The target is bL21, a protein of the bacterial large ribosomal subunit. The site is a stretch of β-strand with its flanking loops and neighboring strands, and the binder is a nanobody.

Target sequence: MYAIIKTGGKQYRVEENAIIEIEQLSAGKGDEVRLDVMLLGTDEGVKIGTPLVQGAQVIGKVLDHFRGEKINGFTYKSKKNIQRHFGHRQSLSRVKIEKIEVGK

Starting nanobody: DVQLVESGGGLVQAGGSLRLSCAASGFTFSFNNMYWGRQAPGKGREWVSGIDPDGDDTAYASSVKGRFTISRDNAKNTLYLQMNNLKPEDTALYYCAKKVYYVTAGGTEEEYVYWGQGTQVTVSS

A model of the two together, with the target as the first chain:
């Protein structure tokens, strides 16, 4: 069983016990996070949210916060980037997926 | 459903000790940070102490540091607060708490705090 979640403008396919690296959350290390489910994949088929799958949530635990790899070049070009000549590092949270809860 | 049930409050003389307990159910206790808060008469609720899932990292409000000790027993799903050298200003309703962060698909984060009913601690002069 898997779920599709969206956070920080990106979608993530997750399963129980997976570890994902997402845009940094305000939740602290060890706090529980609950994420809305856009799509739920089961052995019985796929449930597609409109936009969310009602009654479904992904439950995770924040493991830590960190800064990601420096991102340069292709995906980001602007006048300001050229003028500053700095790379930008994304602040990230590492989240362990503990459970995918399905509806009532 | 998340349930948090505090116990161990009571009336105690200044300088005395109490040990509070919080029985937790409806979630994976050993997975979560746990917190104590309190509300004194006529005041807002304030954080008192917090502890990480393994019990290795603890934090205390400055007003209780050195006198209060937070601990947990993950096998019993129970959170504790040992309160020593109690002062009249510690008089409050004490709450066990769990934080949950809801992250919407739109990128909004909402903090919810699950509170217990509380247990009254009254410290007499």

Residues are numbered sequentially along each chain, not by an antibody scheme. At the start, the binder's CDR3 pairs its backbone with target Glu32 and Arg34, while CDR1 and CDR2 gather around target Gly30 and Asp31. Each candidate is made from the best design so far, called the template, and compared with it. All structures and effects on binding are computed, and none has been tested experimentally.

## Candidate 1: V103I and A105V

Together, V103I and A105V in CDR3 are predicted to be neutral. Ile103 keeps valine's contacts, adding packing against target Val33 and a backbone hydrogen bond with target Asp36. Val105 rests on target Lys6, Met38 and Leu52, a surface that alanine only grazes. The extra contact brings no evident gain, and the template stays.

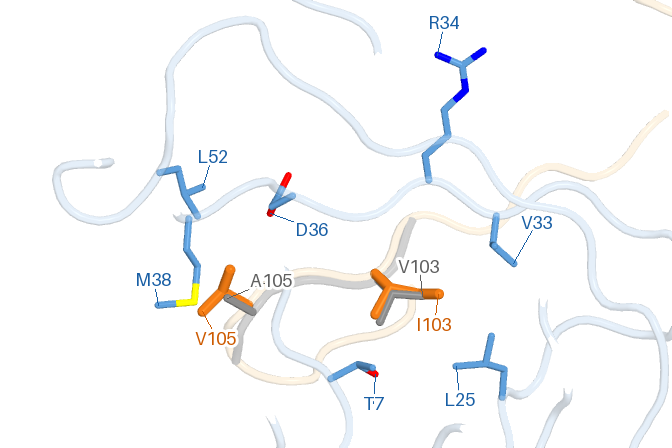
V103I and A105V near target Leu25, Val33, Met38 and Leu52, with old side chains gray, new ones orange and target residues blue. Only one of the repeated predictions is pictured each time, with dashes for its possible hydrogen bonds; the text counts only contacts that most of the models share.

## Candidate 2: N32D and P53A

With N32D in CDR1 and P53A in CDR2, the nanobody is predicted to bind worse. In the template, Asn32 lies near target Glu32 and Pro53 sits against target Gly30. The candidate cannot be placed reliably, so charge repulsion and lost proline packing are only possible explanations.

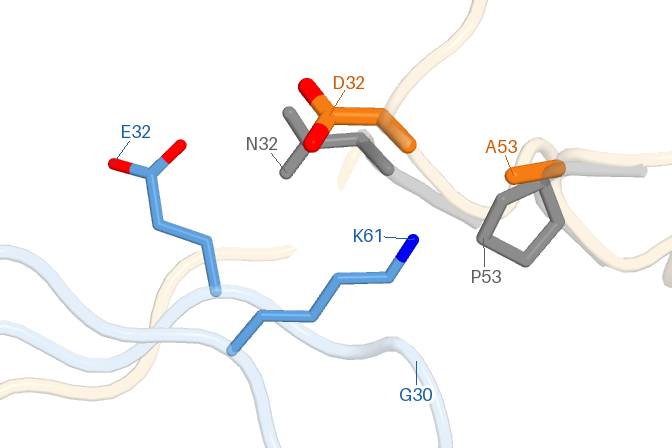
N32D and P53A beside target Gly30, Glu32 and Lys61.

## Candidate 3: Y35H and Y101K

The pair Y35H and Y101K is expected to reduce affinity. Both template tyrosines meet target Asp31: Tyr35 in CDR1 by a hydrogen bond, and Tyr101 in CDR3 by packing that extends to target Ala27. No dependable arrangement emerges, but histidine may be too short for that bond, and lysine lacks a flat ring for packing.

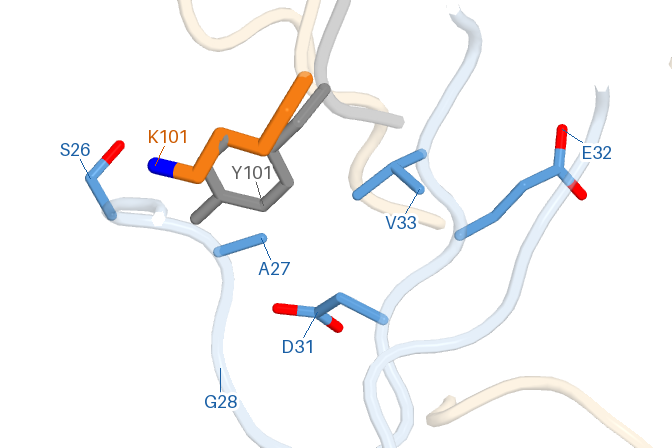
Y101K overlaid on the template's pose, near target Ala27, Asp31 and Glu32.

## Candidate 4: A105L and E110R

The modelled interaction gets stronger with A105L and E110R in CDR3. Leu105 reaches target Asp36, Met38, Pro51 and Leu52, a largely nonpolar patch that alanine hardly covers. Binder position 110 makes no lasting contact before or after. Elsewhere, binder Asn33 gains packing on target Asp31, while binder Val103 loses target Leu25. Covering the patch is the likelier cause, though the edits are not separated. Both enter the template.

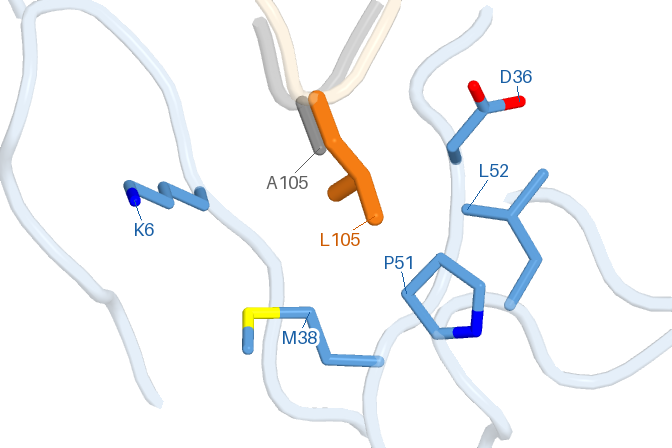
A105L among target Asp36, Met38, Pro51 and Leu52.

## Candidate 5: V100K and V103W

Combining V100K with V103W is predicted to be severely damaging. The template's Val100 lies against target Glu32 and Arg34, while its Val103 touches target Leu35 and pairs with the backbone of target Arg34 and Asp36. The new contacts are uncertain. Lysine beside arginine, or tryptophan's bulk, could disrupt the strand pairing.

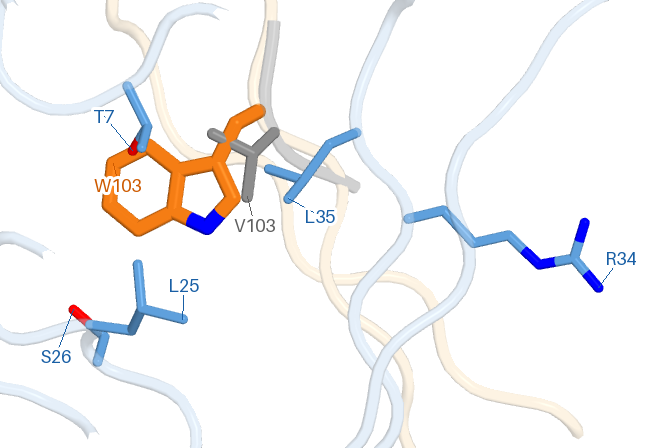
V103W near target Leu25, Arg34 and Leu35.

## Candidate 6: Y101W and E109N

Y101W with E109N is predicted to be deleterious. The template's Glu109, in CDR3, lies along target Leu25 and Ser26 and hydrogen-bonds to the serine's backbone and side chain. Shorter, uncharged asparagine may miss those bonds, and tryptophan may not fit tyrosine's place by target Ala27. The model is too uncertain to confirm either idea.

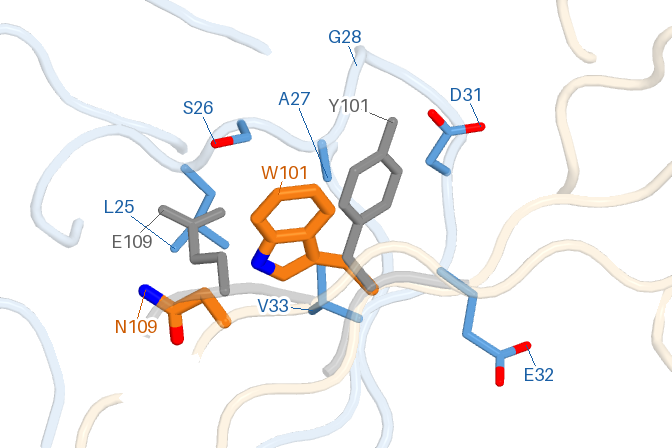
Y101W and E109N overlaid on the template's pose, near target Leu25, Ser26, Ala27 and Asp31.

## Candidate 7: N33Y and L105V

Affinity is expected to fall sharply with N33Y and L105V. The template's Asn33, in CDR1, hydrogen-bonds to target Asp31 and to the backbone of target Lys29 and Gly30, a close fit that tyrosine probably cannot copy. No trustworthy complex results. Since valine at binder position 105 appears tolerated in candidate 1, suspicion falls mainly on N33Y.

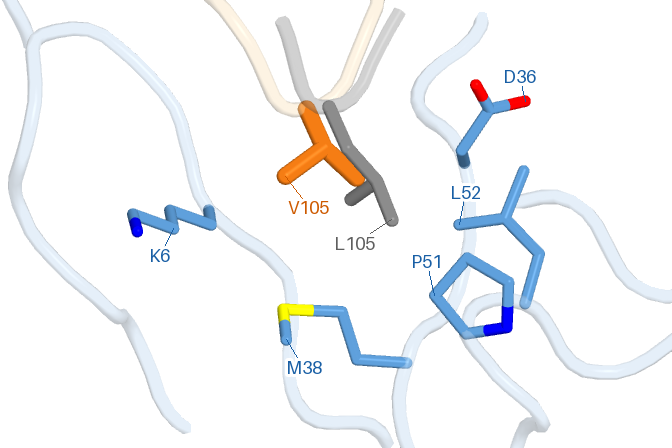
L105V beside target Met38, Pro51 and Leu52.

## Candidate 8: Y101E and E109R

The modelled interaction gets weaker with Y101E and E109R. The binding geometry is unresolved, but in the template's arrangement Glu101 would replace a ring with a negative charge beside target Asp31. Arg109, in turn, could not accept hydrogen bonds from target Ser26 as glutamate can.

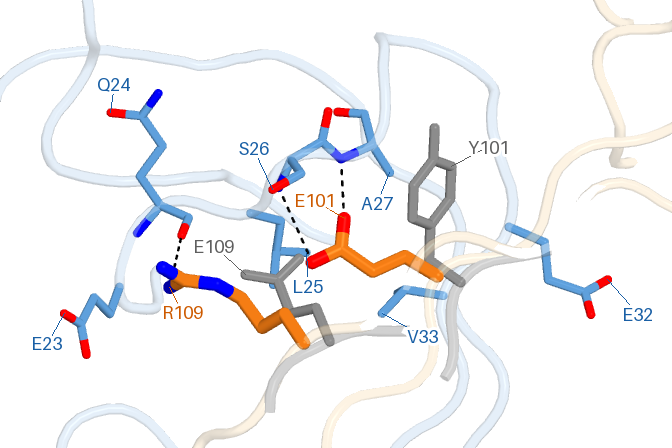
Y101E and E109R near target Leu25, Ser26, Ala27 and Glu32.

## Candidate 9: V103I and L105P

V103I and L105P are predicted to be tolerated, with no real change. Ile103 adds packing on target Leu25 and Val33 but lacks the backbone bond to target Asp36. Pro105 exchanges leucine's patch for target Lys6, and binder Glu109 gains a bond to the backbone of target Ala27. Gains may offset losses, so leucine's patch seems dispensable in this setting. The template is unchanged.

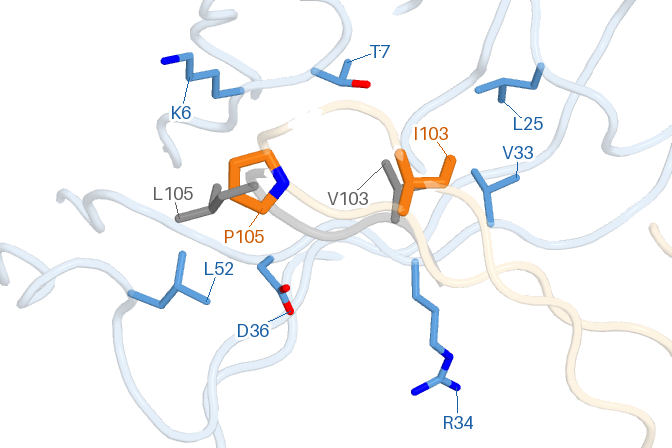
V103I and L105P near target Lys6, Leu25, Val33 and Asp36.

## Candidate 10: K98D and T104K

A nanobody carrying K98D and T104K in CDR3 is predicted to bind far worse. The template's Lys98 forms a salt bridge with target Glu32, and its Thr104 only brushes target Lys6 and Asp36. The candidate has no well-defined placement. Turning the salt bridge into repulsion is a plausible cause, although T104K may contribute.

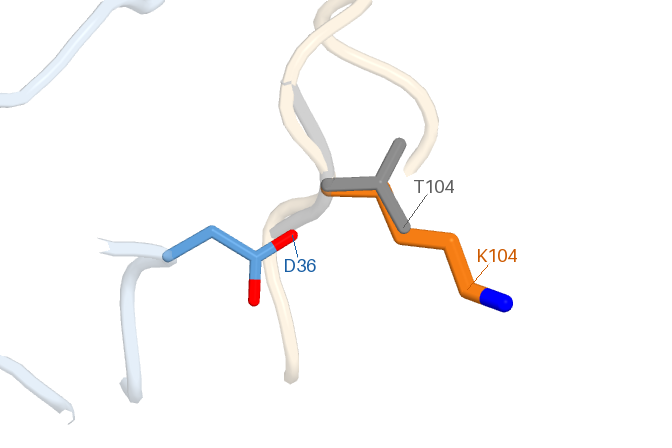
T104K beside target Asp36.

## Candidate 11: L105M and E109Y

L105M plus E109Y is predicted to be strongly deleterious, and the new contacts cannot be assigned. Methionine keeps the nonpolar character of the template's Leu105, whereas tyrosine removes the carboxylate that engages target Ser26. Chemistry therefore points toward E109Y, without isolating it.

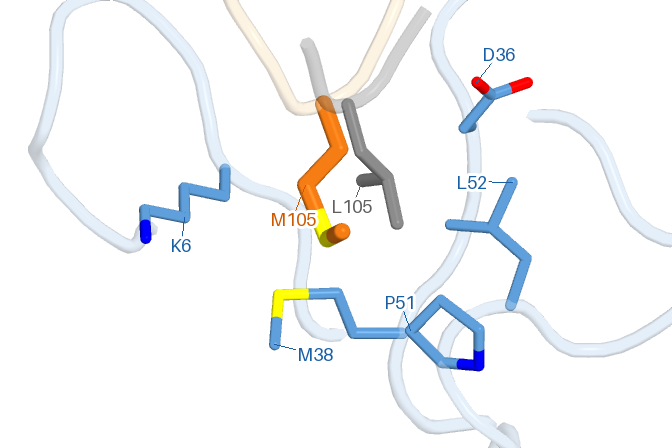
L105M among target Asp36, Met38, Pro51 and Leu52.

## Candidate 12: N32F and Y112V

N32F and Y112V are expected to enhance affinity greatly. Where binder Asn32 scarcely reaches the target, Phe32 lies against target Glu32 and Lys61, and the backbone of binder Phe31 gains a hydrogen bond to that lysine. The ring probably uses the hydrocarbon stems of these charged side chains as a packing surface. Position 112 in CDR3 has no persistent target contact with either residue, though an indirect effect is possible. Both edits are carried forward.

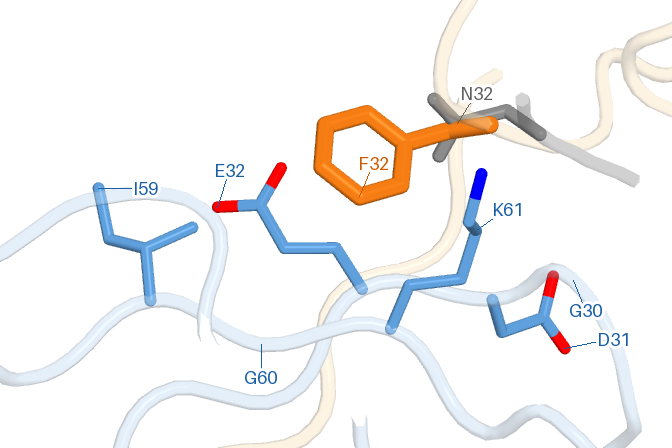
N32F near target Glu32, Ile59 and Lys61.

## Candidate 13: Y35D and E109Y

With Y35D and E109Y, the modelled interaction gets much weaker. Asp35 loses tyrosine's hydrogen bond and packing with target Asp31, and may repel it. Tyr109 still touches and hydrogen-bonds to target Ser26, but gives up the bond to its backbone and the contact with target Leu25. Either edit could account for the decline.

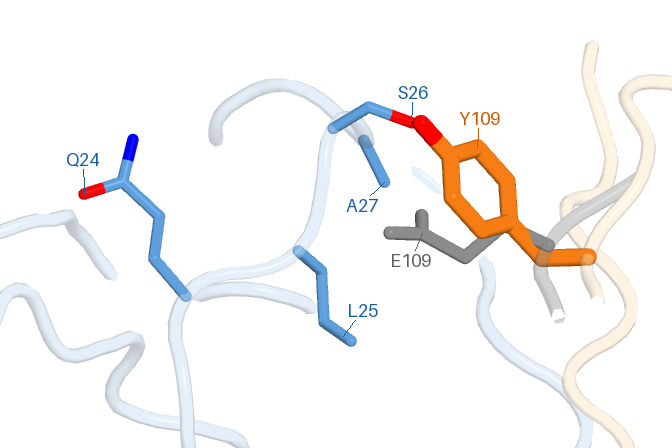
E109Y beside target Leu25, Ser26 and Ala27.

## Candidate 14: N33L and Y35H

The CDR1 edits N33L and Y35H are predicted to be highly damaging. Leu33 keeps the backbone pairing with target Gly30 but loses the hydrogen bonds to target Lys29 and Asp31, and His35 hardly reaches that aspartate. Leucine is close to asparagine in size, which suggests that this spot needs well-placed polar groups as well as shape.

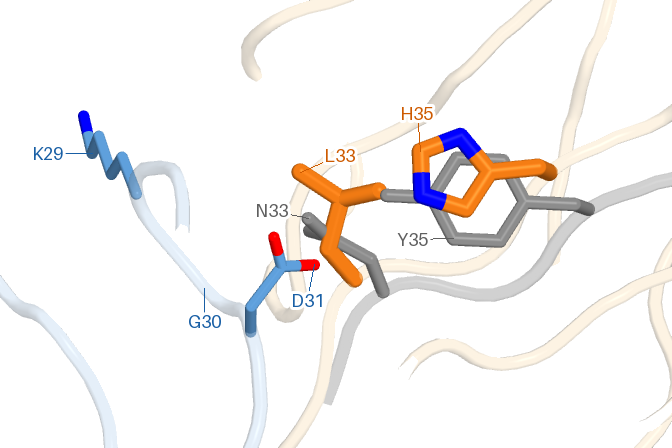
N33L and Y35H beside target Lys29, Gly30 and Asp31.

## Candidate 15: F31L and Y101F

Making F31L and Y101F together is predicted to be advantageous. Leu31 retains the contacts with target Lys61 and Glu98. Phe101 preserves the strand pairing and the packing on target Ala27 and Asp31, so the tyrosine hydroxyl appears unnecessary. Binder Glu109 gains a bond to the backbone of target Ala27, but it also does so in candidate 9, leaving the improvement largely unexplained. This candidate becomes the template.

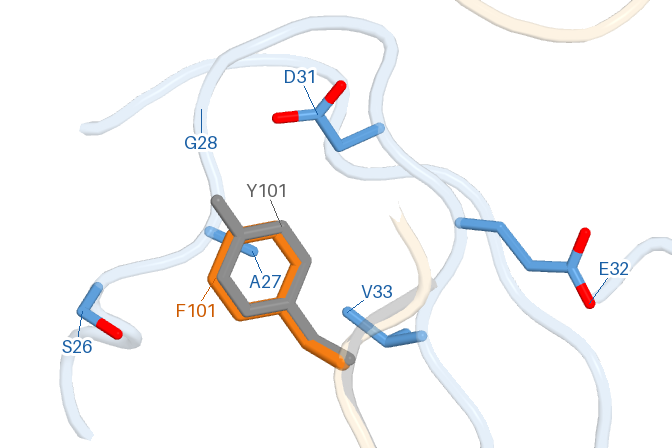
Y101F near target Ala27, Asp31 and Glu32.

## Candidate 16: F32N and P53K

F32N and P53K are expected to reduce affinity substantially. Asn32 loses target Lys61 and only grazes target Glu32, while Lys53 gives up proline's contact with target Gly30. Binder Leu31 and Asn33 also lose contacts, although binder Phe101 picks up target Ser26. This fits a role for the Phe32 ring in seating CDR1, but P53K may share the blame. Neither edit is kept.

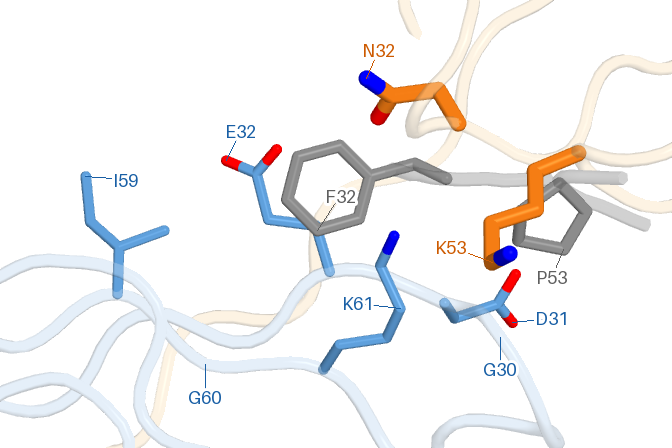
F32N and P53K near target Gly30, Glu32 and Lys61.

## The resulting design

Candidate 15 is the best overall, carrying F31L, N32F, Y101F, A105L, E110R and Y112V. It is predicted to bind far better than the starting nanobody, and its interface is modelled with confidence.

Final sequence: DVQLVESGGGLVQAGGSLRLSCAASGFTFSLFNMYWGRQAPGKGREWVSGIDPDGDDTAYASSVKGRFTISRDNAKNTLYLQMNNLKPEDTALYYCAKKVFYVTLGGTEREVVYWGQGTQVTVSS

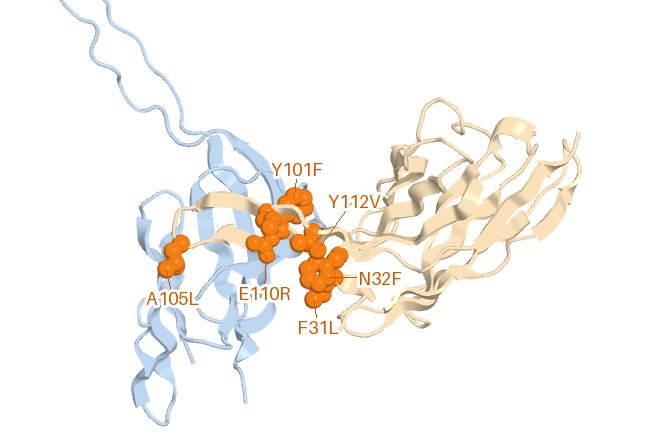
The final complex, with the target pale blue, the binder pale orange and side chains that differ from the start as orange spheres.

## What this target wants

The predictions favor a CDR3 that pairs its backbone with target Glu32, Arg34 and Asp36. In the binder, that goes with valine at 100, a phenyl ring at 101 and valine or isoleucine at 103. Leucine at 105 suits the patch around target Met38 and Leu52, though this position seems more permissive. Binder Lys98 supplies a positive charge for target Glu32, and binder Glu109 a carboxylate for target Ser26.

In CDR1 and CDR2, the favored arrangement has Asn33 and Tyr35 hydrogen-bonding to target Asp31, Pro53 against target Gly30, and an aromatic Phe32 across target Glu32 and Lys61, with binder Leu31 alongside.

Because every edit comes paired, these single-position preferences are inferences. The predictions argue against much bulkier residues at binder positions 33 and 103, charged residues at 100 and 101, acids facing target Asp31 or Glu32, and replacement of the polar side chains at binder positions 33, 35, 98 and 109.